User: How does a small protein grip a helical surface where exposed aromatic and aliphatic side chains sit among charged ones? The target is a (d)CMP kinase from the bacterial candidate phyla, and the design is an 82-residue minibinder.

Target sequence: MNDQMVLVVGGPGGSGSSTIAKRLAKYFNIKRIYGGEYFRKEAKSRGFDSLEAFYKRAKEEDIKKIDQRVDNHFRDLAKKGGVLIESKIFSGIATKEKISCTSKIWITASLDVRVERVLGKEKIRGFLRKWFRRREIINDLTKRYEYDKERYHDLYGIDYDSPNKYNDLVIDSSHQVPDETFSLIINFLNNGKGEE

Starting binder: MTEEEKKEIIIGSIDDFLEFLETGEVPANYSEEDFYKRNKPLVERPVEERPNAIAYFRSLRERLENGEMTPEEFYDILGKDQ

Computed backbone of the complex, before any changes:
Amino acid sequence: MNDQMVLVVGGPGGSGSSTIAKRLAKYFNIKRIYGGEYFRKEAKSRGFDSLEAFYKRAKEEDIKKIDQRVDNHFRDLAKKGGVLIESKIFSGIATKEKISCTSKIWITASLDVRVERVLGKEKIRGFLRKWFRRREIINDLTKRYEYDKERYHDLYGIDYDSPNKYNDLVIDSSHQVPDETFSLIINFLNNGKGEE
Amino acid sequence: MTEEEKKEIIIGSIDDFLEFLETGEVPANYSEEDFYKRNKPLVERPVEERPNAIAYFRSLRERLENGEMTPEEFYDILGKDQ
Repeated sequence: MNDQMVLVVGGPGGSGSSTIAKRLAKYFNIKRIYGGEYFRKEAKSRGFDSLEAFYKRAKEEDIKKIDQRVDNHFRDLAKKGGVLIESKIFSGIATKEKISCTSKIWITASLDVRVERVLGKEKIRGFLRKWFRRREIINDLTKRYEYDKERYHDLYGIDYDSPNKYNDLVIDSSHQVPDETFSLIINFLNNGKGEE
Repeated sequence: MTEEEKKEIIIGSIDDFLEFLETGEVPANYSEEDFYKRNKPLVERPVEERPNAIAYFRSLRERLENGEMTPEEFYDILGKDQ
């Protein structure tokens, strides 16, 4: 029974981590909890209809409070088990606070690959539209990464550039298809769960 | 992203596009291999068509800078001109 399993999966935007998280949760028959969804629910309860509106207008203190409430919810879920927590930062929190997890997994890829994956998902028709859209995506992913890096350092003292410090497995998926990445993770979990 | 930030990014992309059309050289921020792989419709176009393409994108660039065109209108025109 996987009712005690706690998996933490994260990665920068465009790395494929959400696809893998969904497959892992289905494979182990556990519930996937996505941090962005909970963050969005908290922002809505404060009167913001979208994350975009929230980040533009909310005070830094309010953003910090919501981050902490979402992360407290993750702490409670990790105690109960039977969950996959998809979060860019919970592996860092769990490491610093010594919260027991089955495995903490980080899935990354080069910026270039992450850009192409995001662009591919948008299913844009036409070479010219793709050419111009690509640069917008580079800007979006770069700005979001730096924002997250600064935010998580300020909140929790996490070194966002060093995922090896906080994860049992770090996979560079730049040259892999999702099936390969998924198989590597399953093999890791079957043979050595981060030596915990 | 604001409309002004989006416009600046688009103009920068036009400038990279124009640099290739005007010089025949891959812009400095791109690897030559990746540029050719991703931009075959551009690089395979006959060289004699470049003056018209240059004039076209310079006109679009000017309209964006002057506020005569929004980013959304820009993408719409590209879809029709493809």

Reply: It has to cover the nonpolar groups while leaving nearby charges with either water or a partner. Here the target presents F127, L128, W131 and F132, bordered by R129, R133, R135 and E136. All structures and outcomes that follow are computed, and none has been checked by experiment.

User: Each trial is compared with the baseline, the best design so far. Does the binder mutation S13D tend to improve or spoil binding?

Reply: It is predicted to spoil it badly. In the binder's first helix, S13 lies against target F132 and has a backbone hydrogen bond with target W131. With aspartate, no reliable complex emerges. A carboxylate is plausibly costly to strip of water beside these rings.

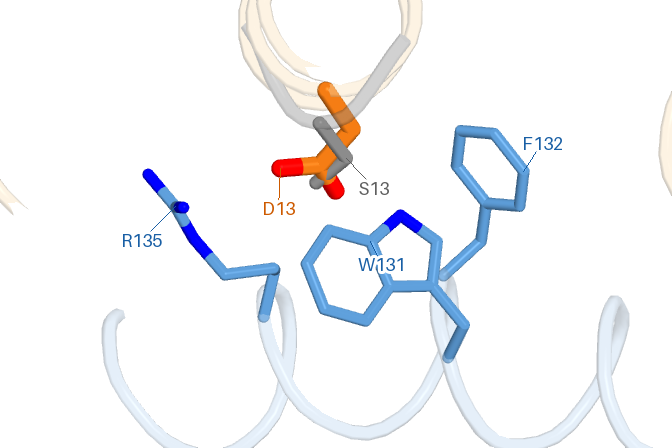
S13D near target W131, F132 and R135, with the old side chain gray, the new one orange and target residues blue. In every panel, a dashed line is a polar contact in that particular model; the text goes by what most predictions agree on, which may be fewer bonds.

User: Is the D34N, R38M variant a poorer binder than the baseline?

Reply: Yes, it is predicted to be poorer. In the binder's second helix, D34 sits near the like-charged target D112, while R38 forms salt bridges with target D112 and E116 and lies near target R134. Both charges go, and the variant's placement is uncertain, so neither mutation can be singled out.

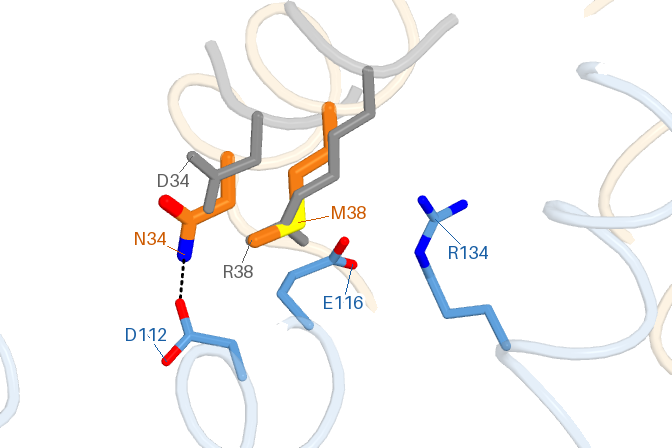
D34N and R38M with target D112, E116 and R134.

User: What is the expected outcome of S13E with N39H?

Reply: Probably much diminished binding. Binder N39, in the second helix, originally rests on target F127 and W131, but this variant has no dependable pose. An acid at 13 again meets the aromatic patch, which may suffice as an explanation, though the histidine's share is unknown.

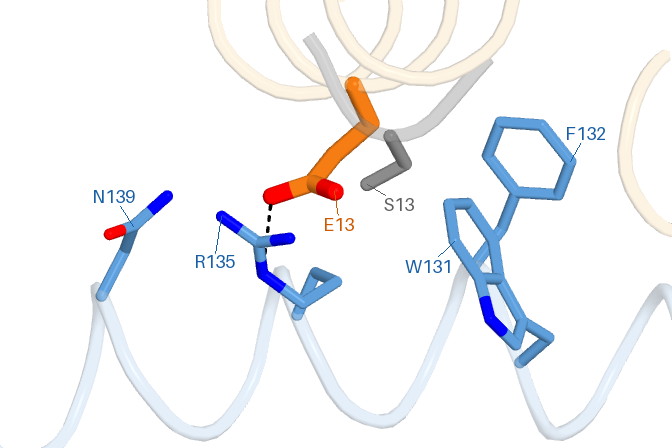
S13E with target W131, F132, R135 and N139.

User: Does F57V sacrifice binding strength?

Reply: Yes, a great deal of predicted strength. F57, in the binder's third helix, packs against target L128 and F132, and the valine variant cannot be placed with confidence. The shorter side chain probably leaves a gap in the nonpolar interface, and may also loosen the binder's own core.

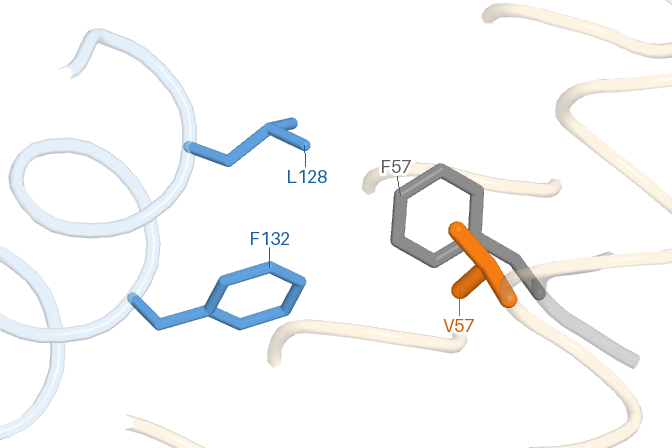
F57V with target L128 and F132.

User: Is the effect of D16K with F17L on affinity positive, negative or null?

Reply: Positive in the model, and this pair becomes the baseline. In the first helix, binder D16 has a salt bridge with target R135, whereas lysine simply packs against that arginine. Binder F17 touches target F127, L128 and W131, while leucine sits on W131 and F132. Binder S13 now packs on target W131 and binder N39 hydrogen-bonds to it, as binder Y30 and F35 lose contact with it. The smaller leucine may let the rings settle better, but the two mutations are not tested separately.

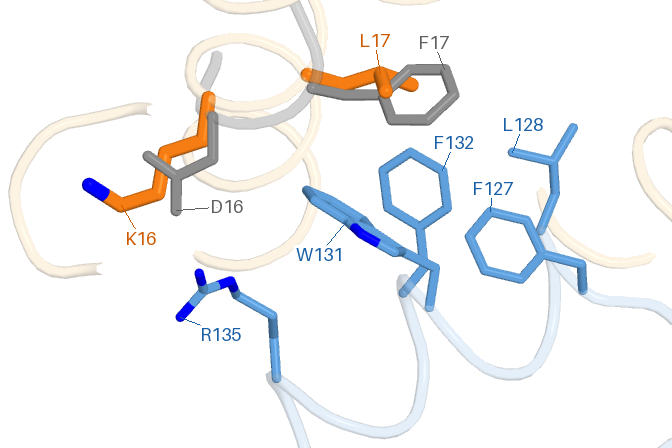
D16K and F17L with target F127, L128, W131, F132 and R135.

User: I need a binder at least as good as this baseline. Does S13M clear that bar?

Reply: No, it is predicted to fall far short. Methionine touches the same target residues as serine, W131, F132 and R135, but binder L17 loses its contact with F132. Since an uncharged replacement also fares badly, limited room at 13 seems likely to matter.

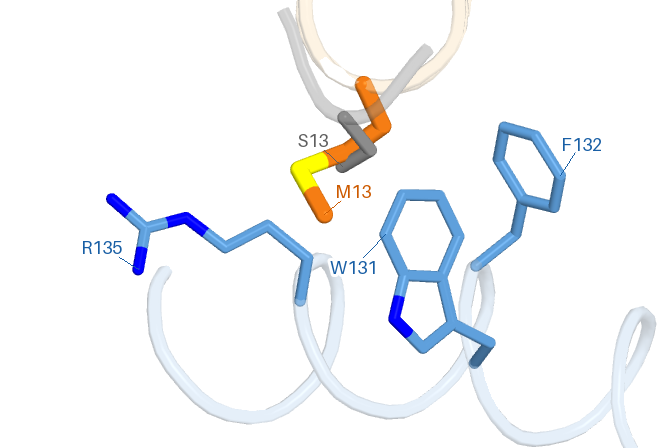
S13M with target W131, F132 and R135.

User: Does N39Y with G79E tend to help or harm binding?

Reply: The predictions show considerable harm. Tyrosine at binder position 39 packs on target F127 and W131 without asparagine's hydrogen bond. In the fourth helix, G79 only grazes target R129, whereas glutamate packs against it. Binder Y75 meanwhile loses its packing on R129 and its hydrogen bond to the target R133 backbone. Either larger side chain could be disturbing the fit.

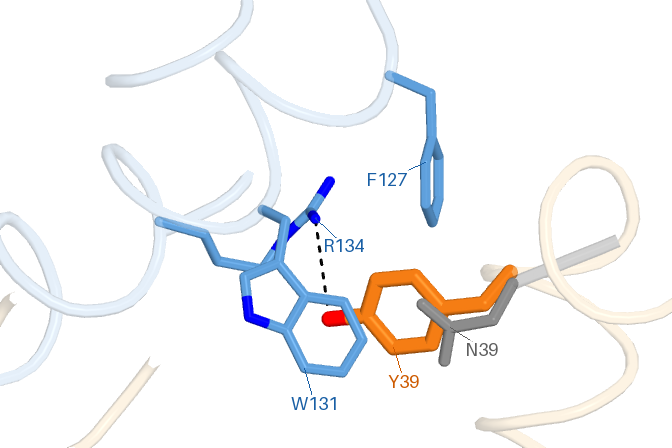
N39Y with target F127, W131 and R134.

User: Is K6R a poorer binder than the baseline?

Reply: No, it is predicted to be better, and it is carried forward. Lysine, early in the binder's first helix, hardly reaches target E136. Arginine packs against it and forms a salt bridge, despite approaching the positive target R133. Binder M1 also gains contact with target D140, and binder I10 with E136. The broad guanidinium group probably pairs more readily with this carboxylate, outweighing losses such as the bridge from binder R38 to target E116.

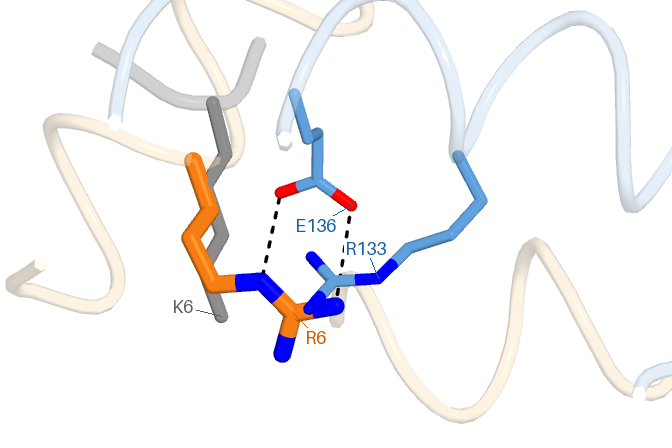
K6R with target R133 and E136.

User: What should I expect from I14F?

Reply: Probably diminished binding. Both side chains, in the binder's first helix, pack on target F132. With phenylalanine, however, binder F57 loses contact with F132 and binder N39 loses its hydrogen bond to target W131. The added ring may crowd a neighbor off the shared surface.

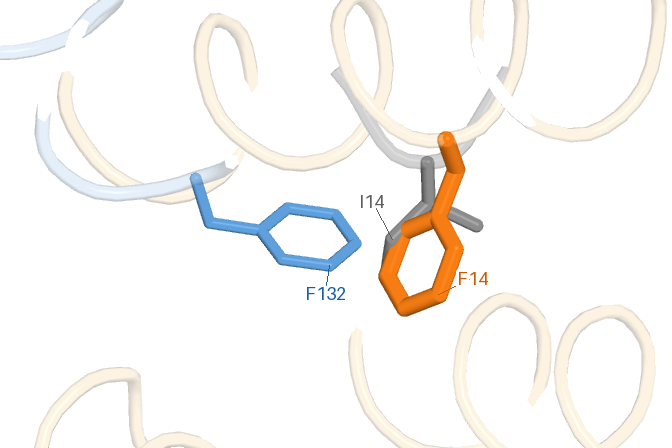
I14F with target F132.

User: Does R6L with S13A give up any strength?

Reply: Yes, the predicted loss is large. Leucine at binder position 6 still touches target E136 but cannot form the salt bridge, and binder M1 and I10 lose their contacts along that acidic edge. Alanine at 13 keeps target F132 and adds packing on R135 and a backbone hydrogen bond with W131. The missing bridge is a plausible cause, although losing serine's hydroxyl may matter too.

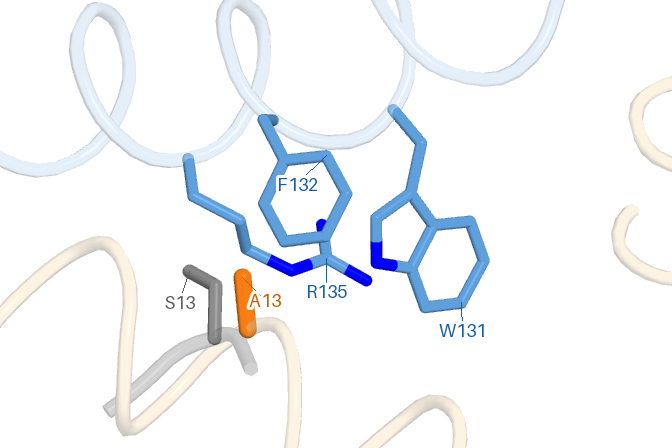
S13A with target W131, F132 and R135.

User: Is the effect of N39I positive, negative or null?

Reply: Essentially null in the model, so the baseline stays. Binder N39 packs on target F127 and hydrogen-bonds to W131, while isoleucine only packs on W131. Binder R38 regains its bridge to target E116. The hydrogen bond appears dispensable, perhaps because other contacts compensate.

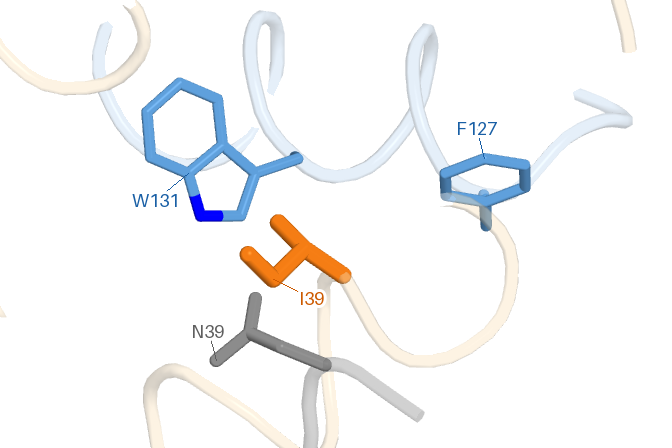
N39I with target F127 and W131.

User: Does I9V at least equal the baseline?

Reply: Yes, it is predicted to roughly match it, and the baseline keeps isoleucine. From the binder's first helix, either branched side chain packs on target E136 and N139. The extra carbon seems to add little at this polar margin.

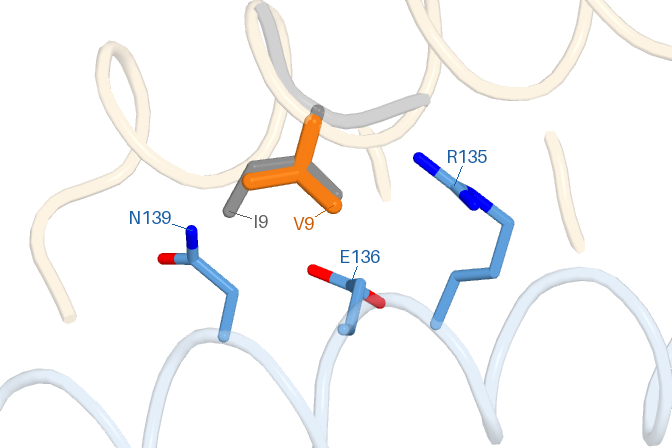
I9V with target R135, E136 and N139.

User: Does L17I with Y75W tend to improve or spoil binding?

Reply: It tends to spoil predicted binding. Isoleucine at binder position 17 retains target W131 and F132. Binder Y75, in the fourth helix, packs on target R129, F132, R133 and E136, and hydrogen-bonds to E136 and the R133 backbone. Tryptophan keeps the arginine packing and a backbone bond with R129, and reaches target I124, but loses F132, E136 and the R133 bond. That suggests tyrosine's ring and hydroxyl suit this mixed surface, though L17I may contribute.

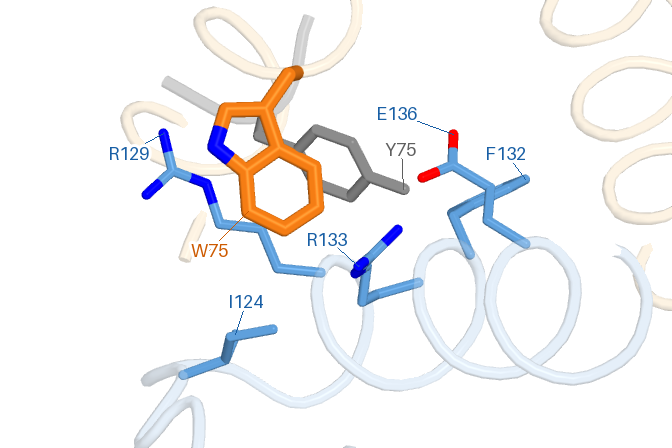
Y75W with target I124, R129, F132, R133 and E136.

User: Is the S13F, R38K variant poorer than the baseline?

Reply: Yes, far poorer by prediction. Binder S13 rests on target F132 and binder R38 pairs with target D112, but the variant yields no trustworthy arrangement. Lysine preserves the charge, so the bulky ring at 13 is the likelier cause, consistent with S13M.

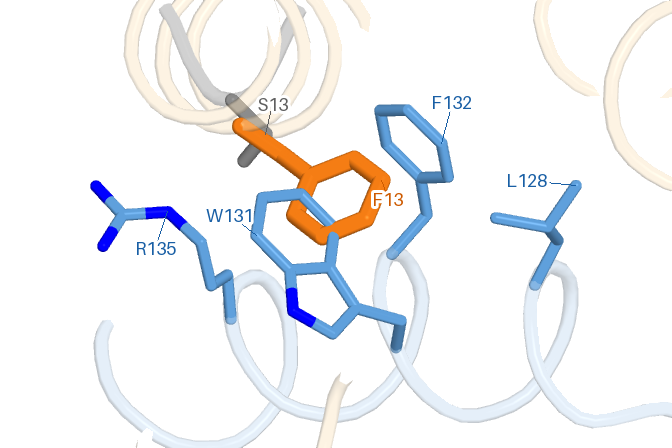
S13F laid onto the earlier design's pose, with target L128, W131, F132 and R135.

User: What is the expected outcome of T2N?

Reply: Probably unchanged binding, and the mutation is not kept. T2, in the binder's N-terminal loop, just brushes target E52 and K56, and asparagine makes no lasting contact. Binder E5 gains a salt bridge to target K143 without evident benefit.

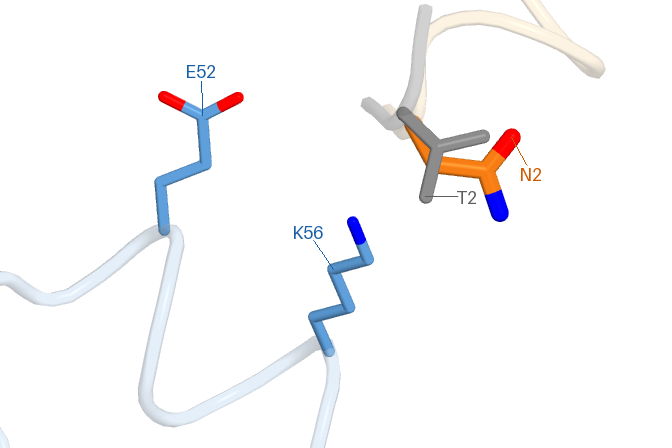
T2N with target E52 and K56.

User: Does R38S with N39G sacrifice strength?

Reply: No, predicted strength is about preserved, and the baseline stands. Binder position 38 trades its salt bridge with target D112 for a hydrogen bond to target R134. Glycine at 39 loses the bond to target W131 and scarcely meets F127, while binder F35 and L42 gain packing on target W131 and L128, respectively. This flank seems adaptable, so the lost D112 bridge alone is unlikely to explain the D34N, R38M result.

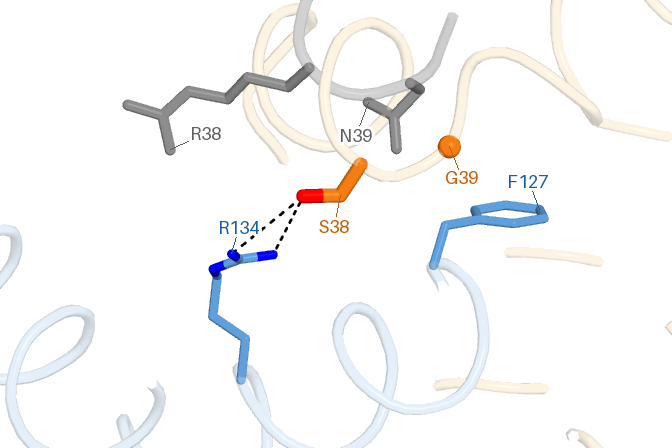
R38S and N39G with target F127 and R134, the old binder laid onto the new pose.

User: Is the effect of M1L with F74W positive, negative or null?

Reply: Strongly negative in the model. At the binder's N-terminus, leucine keeps methionine's contacts with target E136 and D140. In the fourth helix, tryptophan packs on target F132 as F74 does, but binder F57 loses that contact. This echoes I14F and suggests crowding, although M1L cannot be excluded.

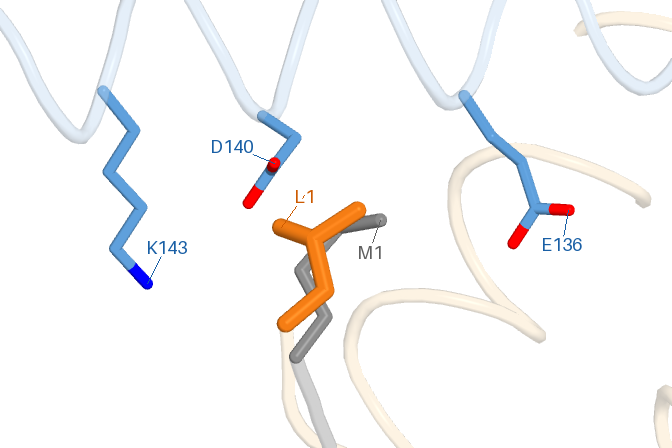
M1L with target E136, D140 and K143.

User: Is F74H with L78M at least as good as the baseline?

Reply: No, it is predicted to fall short. In the binder's fourth helix, histidine still meets target F132, and methionine retains leucine's contacts with target L128, R129 and F132. Binder M1 loses target D140 and binder I10 loses E136. The local contacts do not explain the decline, though a more polar ring may suit F132 less well.

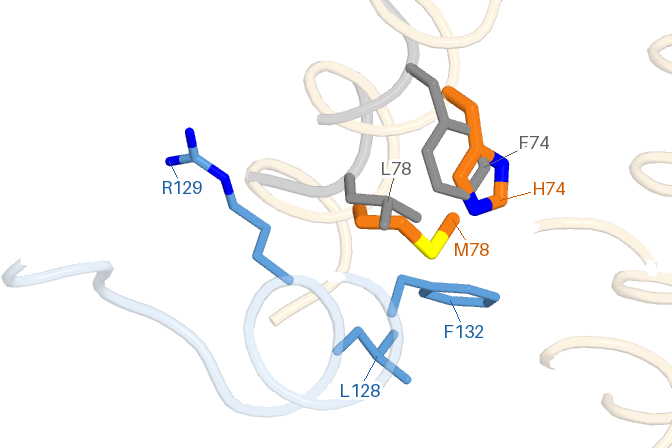
F74H and L78M with target L128, R129 and F132.

User: Which design is best overall?

Reply: The one carrying K6R, D16K and F17L. It is predicted to bind far better than the starting design, with a confidently modelled interface.

Final binder: MTEEERKEIIIGSIDKLLEFLETGEVPANYSEEDFYKRNKPLVERPVEERPNAIAYFRSLRERLENGEMTPEEFYDILGKDQ

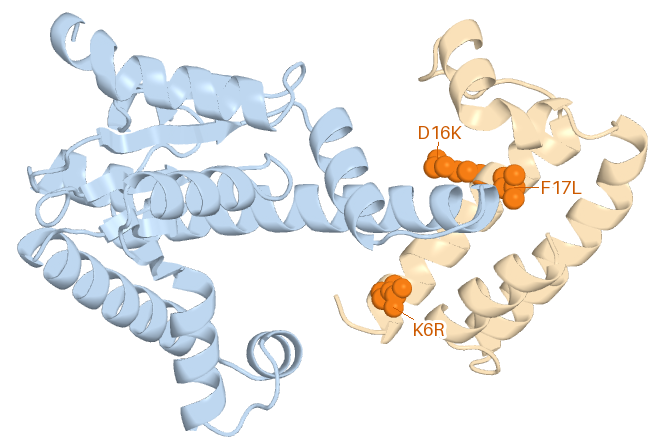
The final complex, with the target pale blue, the binder pale orange and the side chains that differ from the start as orange spheres.

User: What does this target want from a binder?

Reply: The predictions favor a closely fitted nonpolar cover over target L128, W131 and F132, supplied by binder I14, L17, F57, F74 and L78, with the small S13 beside the rings. At the polar border, they favor arginine at binder position 6 to pair with target E136, and tyrosine at 75 to combine packing with hydrogen bonding. The support for L17 is shared with K16, and that for F74, Y75 and L78 comes only from paired mutations.

Binder positions 2, 9, 38 and 39 tolerate some substitutions with little predicted change. The modelled results argue against acidic or bulky side chains at 13, shrinking F57, and adding larger rings around target F132, where fit appears to matter more than extra hydrophobic bulk.